# Fitting a helical minibinder to an acidic sheet

How should a binder cover a surface where oily side chains lie among glutamates? Nonpolar groups favor burial, while carboxylates need water or a polar partner. This is the problem posed by the strands of a bacterial gamma-butyrobetaine hydroxylase-like N-terminal domain-containing protein.

Target sequence: MTMSNNLFIKEFETMNDFILVSFSDETESIIPLEILRKKCPCADCSGEVDALGNLYKGPTKKLNDSSFQINGIQPVGYYGLRPFWKDGHSTGIFTIELLKELSE

Starting minibinder, 91 residues: GLSEAELERIARELIREIDRLMRRFRRLLRSGEMNEELEREIKQEFREIFDKIMRAFAGYRKSEAFRLVIRYFRRNFRLFKRLMAEYKAQQ

Here is the predicted structure of the unmutated complex.
């Protein structure tokens, strides 16, 4: 039976200051929204590493209260979530691996 | 630290709080007394119970007891939202 190797996001929702995610392997992730925003994987938030190992990071923007509030969340295929934050930030895609890593 | 037996006891107490809230909610639905203010109050009670769960299981969120209570909470909150949508469609 190979269905256990077919890992995908089943459900997700926000509650208070957390996002709650269920996966097809019967596990769940519960992540504070503050952590989700601070660990956003997009180039603007985390920077990029060039071929020589140097980190390149664009201008840093100051986060405010709206940076940690969710307007919506868009599924990306079956493997990721794209938050739309109240401050307009929406460029990060959180894969299942990252969502599991960030879980409390 | 808390033992597994203590975690299970805490989970049962929180499950009872969820059950009590859902019984009140269902009674309001059957009686036709539900309204927007009561819906907001029940939503707030769900938020308070969620905070209790998270506080009670700080440091123990890998435990089976935590997983059981949070799944029970999520199931009941989704049920609450569905039943409210159905109730509003009948109004």
């Amino acid at each position: 039976m190979t269905m256990s190797n077919n890992l995908f996001i089943k459900e997700f929702e926000t509650m208070n200051d957390f996002i709650l995610v269920s996966f097809s392997d019967e596990t769940e992730s519960i992540i504070p929204l503050e952590i989700l925003r601070k660990k956003c994987p997009c180039a603007d938030c985390s920077g990029e590493v060039d071929a020589l190992g140097n980190l390149y990071k664009g201008p840093t923007k100051k986060l405010n209260d709206s940076s940690f509030q969710i307007n919506g969340i868009q599924p990306v295929g079956y493997y990721g979530l794209r938050p739309f934050w109240k401050d307009g930030h929406s460029t990060g895609i959180f894969t299942i691996e990252l969502l599991k890593e960030l879980s409390e | 630290g808390l033992s597994e037996a203590e975690l299970e006891r805490i989970a049962r107490e929180l499950i009872r709080e969820i059950d009590r809230l859902m019984r009140r909610f269902r009674r309001l639905l059957r009686s036709g007394e539900m309204n927007e203010e009561l819906e907001r109050e029940i939503k707030q009670e769900f938020r308070e119970i969620f905070d209790k769960i998270m506080r009670a299981f700080a440091g123990y969120r890998k435990s089976e007891a935590f997983r059981l209570v949070i799944r029970y909470f999520r199931r009941n909150f989704r049920l609450f939202k569905r039943l409210m949508a159905e109730y509003k469609a009948q109004q």

The binder meets the site mainly through helices 2 and 3, which face the target's nonpolar M15, F18, L20 and I30 and its acidic E11, E13 and E28. Each round edits the parent sequence, meaning the best binder so far. All structures and binding effects here are calculated predictions that only experiments could confirm.

## Helix 3 and the middle of the sheet

Q: In round 1, what does D19N/S31N/R74M do?

A: It scores above the starting design and becomes the parent sequence. Binder R74 forms salt bridges with target E13 and E28, hydrogen-bonds to target S22 and rests against target L20. Methionine gives up the polar links and lies on target L20 and V21. Both helix 1 edits are away from the interface, so the likeliest explanation is that a nonpolar side chain suits position 74.

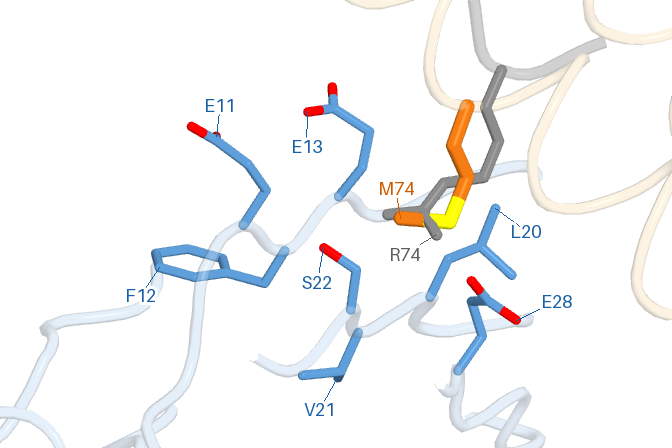
R74M near target E13, L20, V21, S22 and E28, with the old side chain gray, the new one orange and target residues blue. Throughout, dashed lines are the polar contacts of just the one model drawn; the text goes by what most predictions agree on, which may be fewer bonds.

Q: How does F46Y/R47F/F77N fare in round 2?

A: It scores far below the parent sequence. Binder F77 covers target E13 and M15, which the small, polar asparagine hardly reaches. F47 keeps the backbone hydrogen bond to target N16 and leans on target M15, while position 46 stays marginal. Lost nonpolar cover at 77 is a plausible cause, though it is not tested alone.

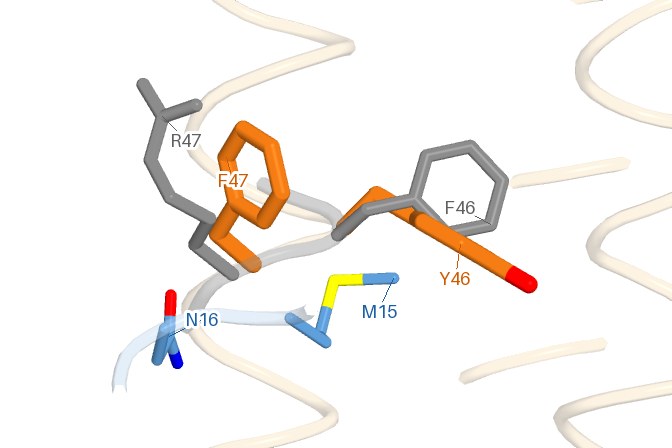
R47F and F46Y beside target M15 and N16.

Q: Round 3 tries N19D/M74R. What follows?

A: The variant is predicted to bind more weakly. Arginine regains its salt bridges to target E13 and E28, but binder K81 loses its own to target E13. Position 19 still has no lasting contact. Burying a charge against target L20 may cost more than the salt bridges repay.

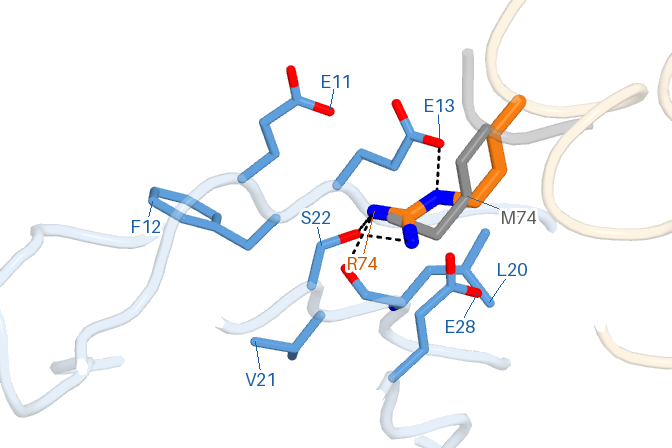
M74R among target E13, L20, S22 and E28.

## The patch around target M15

Q: What comes of F50E/D51R/R71Y in round 4?

A: It is predicted to be very damaging. In the parent sequence, F50 nestles among target M15, N16, F18 and L20, D51 hydrogen-bonds to target N16, and R71 pairs with target E28. The variant cannot be placed reliably, so its contacts are unknown, but glutamate would be a poor chemical match for that largely oily patch.

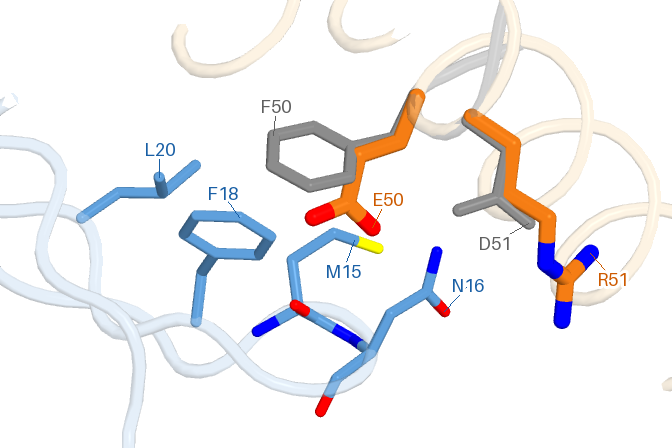
F50E and D51R, laid onto the parent sequence's pose, near target M15, N16, F18 and L20.

Q: Where does R47L/M54I/M74I land in round 5?

A: It scores far below the parent sequence. Binder L47 trades the backbone hydrogen bond to target N16 for contact with target M15. I54 still touches target F18, and I74 meets target L20 and E28 in place of L20 and V21. These modest shifts do not explain so large a drop.

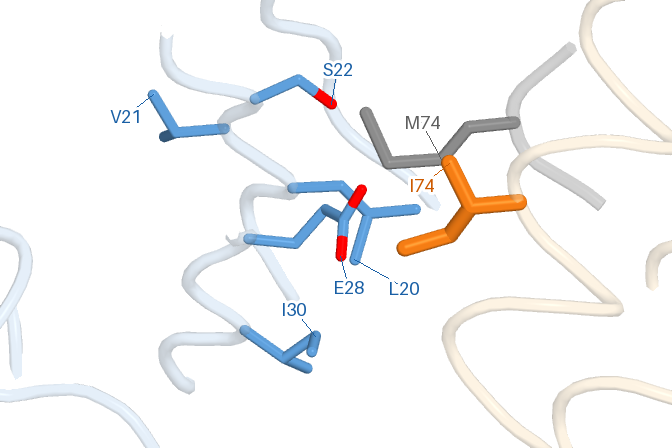
M74I near target L20, V21 and E28.

Q: Round 6 brings K62H/F73V/F77W. What is the effect?

A: The variant is predicted to bind much more weakly. Valine at binder position 73 only grazes target M15, where phenylalanine makes firm contact. W77 retains target E13 and M15, and H62 loses a faint touch on target S103 and E104. Thinner packing around the target methionine may be responsible, although the bulkier tryptophan could contribute.

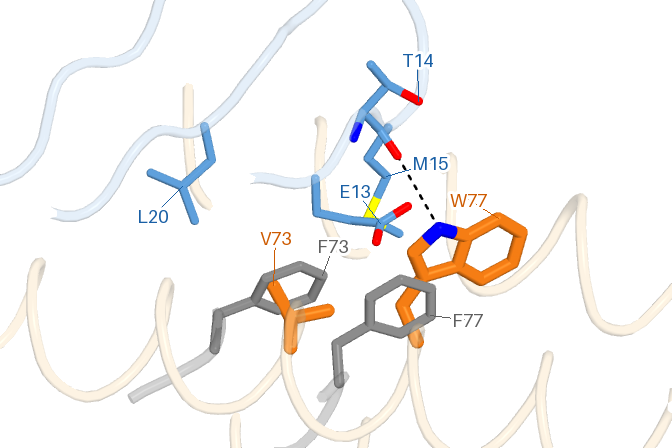
F77W and F73V near target E13, M15 and L20.

Q: How does F77M/R78V compare in round 7?

A: It scores below the parent sequence. Binder M77 still reaches target E13 and M15. V78 stays against target E11 but cannot form arginine's salt bridge, and binder F50 slips off target N16. The smaller side chains seem to give up a ring surface and a charge pair for little in return.

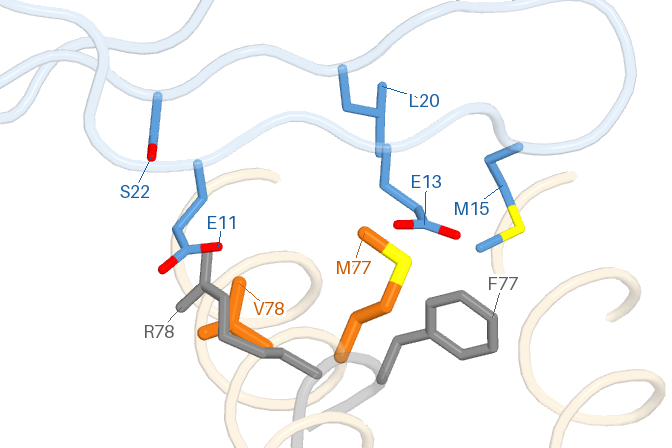
F77M and R78V near target E11, E13 and M15.

Q: What happens with R47P/K62R/K81R in round 8?

A: The combination is predicted to be damaging. Binder P47 keeps the backbone hydrogen bond to target N16, R81 preserves the salt bridge to target E13, and R62 has no stable partner. Binder F50 again loses target N16. Proline may strain helix 2, since it lacks the amide hydrogen that helices rely on.

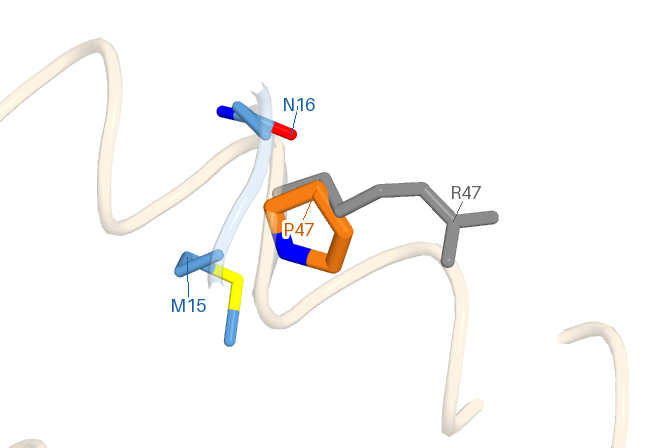
R47P beside target M15 and N16.

## The acidic edge at target E28

Q: Round 9 introduces R67P/R71E/F73L. How does it score?

A: It scores far below the parent sequence. Binder R71 normally pairs with target E28 and hydrogen-bonds to the backbone of target E26, whereas glutamate sets like charges side by side. L73 lets go of target M15, P67 puts a proline in helix 3, and the binder shifts position. Repulsion, lost packing and helix strain could all contribute.

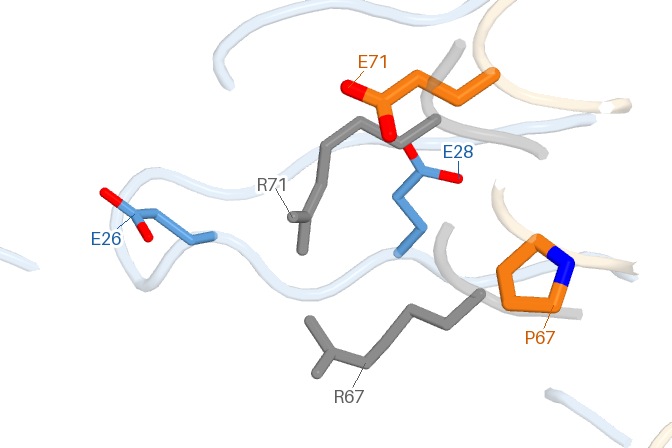
R71E and R67P near target E26 and E28.

Q: What does round 10 show for F50S/K62Y/R71Y?

A: This design is predicted to bind far more weakly. Serine removes the ring that binder F50 sets among target M15, F18 and L20, and Y71 lacks the charge to pair with target E28. Binder K62 has little contact to lose. No trustworthy arrangement of the complex emerges, so suspicion of positions 50 and 71 rests on the old contacts.

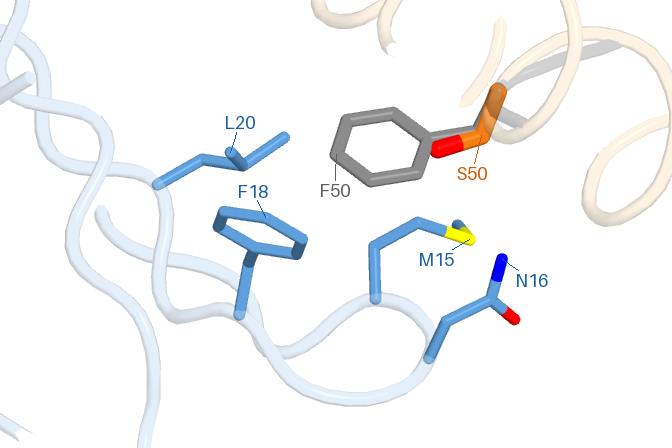
F50S, laid onto the parent sequence's pose, near target M15, N16, F18 and L20.

Q: And R67N/R71Y/F77M in round 11?

A: It is predicted to be strongly damaging. Binder Y71 merely brushes target E26 and E28, without arginine's hydrogen bond or salt bridge. N67 loses a weak touch on the same edge, while M77 keeps target E13 and M15. Removing positive charge from this acidic edge probably hurts, though the loss of the ring at 77 may too.

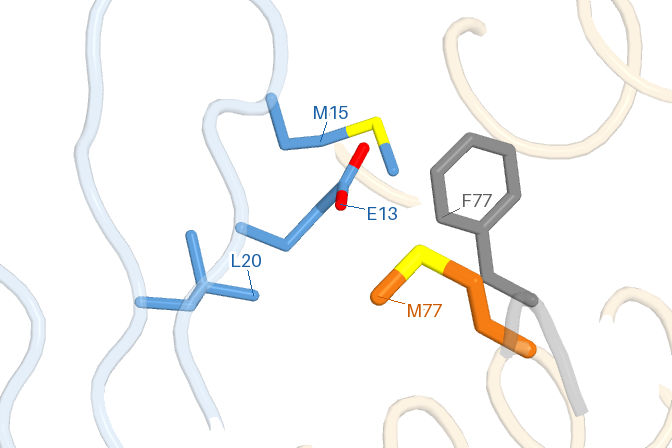
F77M near target E13, M15 and L20.

## The strands around target F18 and L20

Q: In round 12, how does R26E/M74I/R78F fare?

A: It is predicted to bind more tightly and becomes the parent sequence. Binder F78 gives up the salt bridge to target E11 but spreads over target E11, F12, E13, L20 and S22. I74 sits on target L20 and E28, binder R75 now engages target E26 and E28, and binder F50 reaches target I30 as binder F66 leaves it. The binder's own position 26 stays off the interface.

The broad reach of the ring, which valine lacks in round 7, is the likeliest benefit. M74I also appears in the much lower-scoring round 5, so its own worth is unclear.

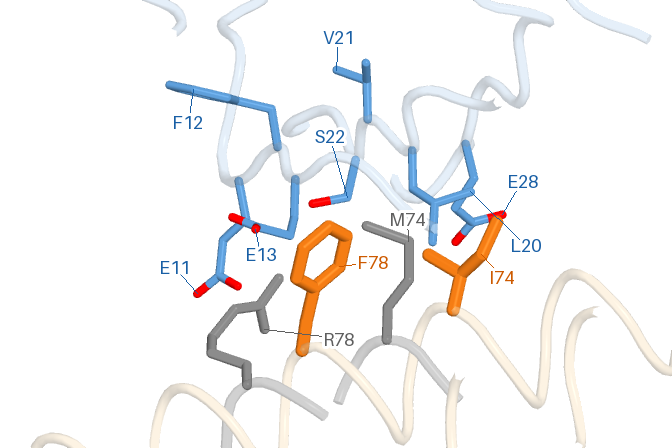
R78F and M74I near target E11, F12, E13, L20, S22 and E28.

Q: What is the result of R61W/R71P/R75Y in round 13?

A: It scores below the new parent sequence. Binder W61 exchanges a salt bridge with target E104 for contact with target F18. P71 and Y75 forfeit the salt bridges to target E28 and the hydrogen bonds to target E26, and I74 leaves target L20. The added aromatic contact apparently cannot cover these losses.

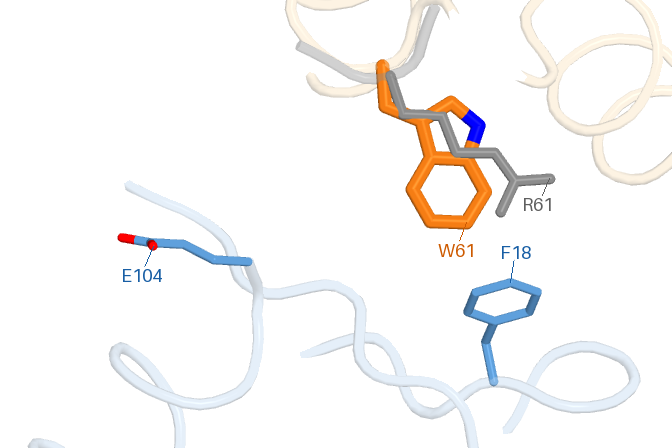
R61W with target F18 and E104.

Q: Round 14 tests F50W/F78Y. What is the outcome?

A: The pair is predicted to bind more weakly. Binder W50 keeps phenylalanine's partners and adds target N16. Y78 hydrogen-bonds to the backbone of target E13 and L20, but its packing narrows to target E11 and F12. Binder M54, R71 and I74 each lose some packing, which suggests that the larger rings displace their neighbors.

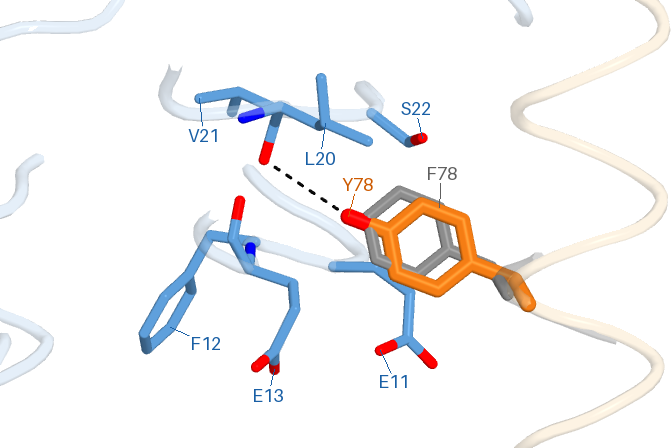
F78Y near target E11, F12, E13 and L20.

## Binder positions 47 and 78

Q: How does R47T/Q90N do in round 15?

A: It is predicted to be advantageous and is carried forward as the parent sequence. Binder R47 lies against target M15 and N16, with a backbone hydrogen bond to the latter, while threonine only skims them. Binder K43 gains a salt bridge to target E13 as binder K81 loses packing there, and position 90 stays out of contact. A shorter, neutral residue may give K43 room, but the contacts explain the gain only in part.

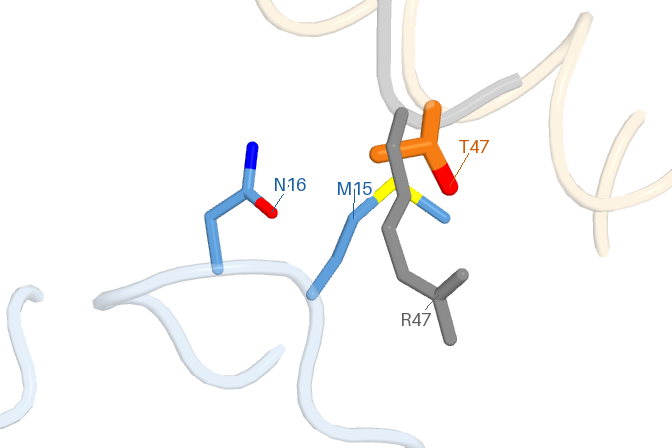
R47T beside target M15 and N16.

Q: What does E45K/I74F/F78R bring in round 16?

A: It scores far below the parent sequence. Binder R78 pairs with target E11 and hydrogen-bonds to target S22, but uncovers target F12, E13 and L20. F74 touches target L20 without reaching E28. K45 has no lasting target contact, yet binder K43 loses its salt bridge, and binder F50 and M54 leave target I30. Lost packing across the sheet is a likely cause.

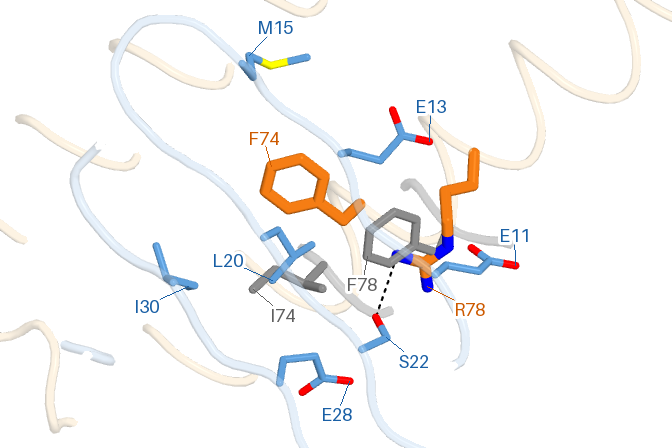
F78R and I74F near target E11, E13, L20, S22 and E28.

Q: Round 17 makes E26R/F78R/Y87F. How does it compare?

A: It is predicted to bind much more weakly. Binder positions 26 and 87 have no lasting contact before or after. R78 again swaps broad packing for polar links to target E11 and S22, and binder F50 and M54 again leave target I30. With I74 unchanged, this strengthens the case for phenylalanine at 78, though indirect effects of the other edits remain possible.

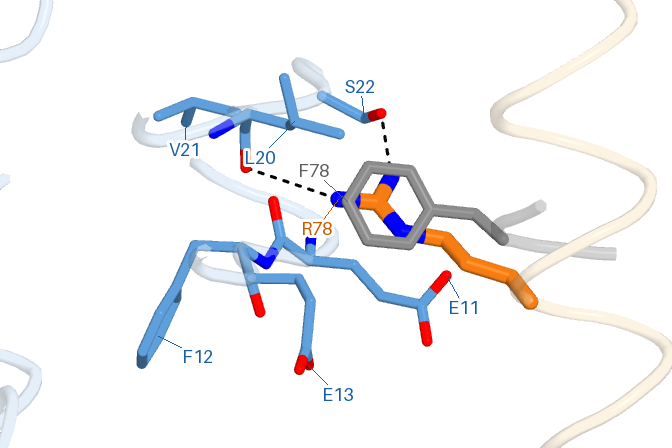
F78R near target E11, F12, E13, L20 and S22.

## The whole interface

The best design comes from round 15. It carries D19N/R26E/S31N/R47T/R74I/R78F/Q90N relative to the start, scores far above it, and has a confidently modelled interface.

Final sequence: GLSEAELERIARELIREINRLMRRFERLLRNGEMNEELEREIKQEFTEIFDKIMRAFAGYRKSEAFRLVIRYFIRNFFLFKRLMAEYKANQ

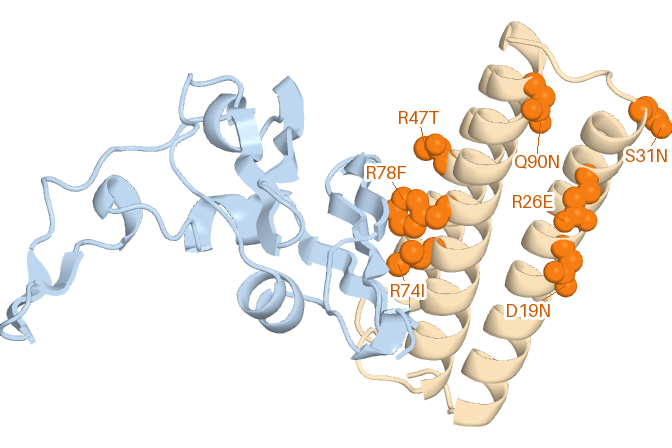
The final complex, with the target pale blue, the binder pale orange and side chains that differ from the start as orange spheres.

The predictions favor a nonpolar center. Binder F50 and M54 cover the patch around target F18 and I30, binder F73 and F77 meet target M15, and binder F78 spans the strands. Isoleucine or methionine at binder position 74 suits target L20.

Around that center they favor positive charge: binder R71 and R75 for target E28, binder K43 and K81 for target E13, binder R82 for target E11, and binder R61 for target E104. Binder D51 hydrogen-bonds to target N16, with a small threonine nearby at 47.

Judging from combined edits, the predictions disfavor arginine at binder positions 74 and 78, small or polar replacements for the central phenylalanines, larger rings at 50 and 78 together, prolines in the contacting helices, and loss of the positive charge at 71.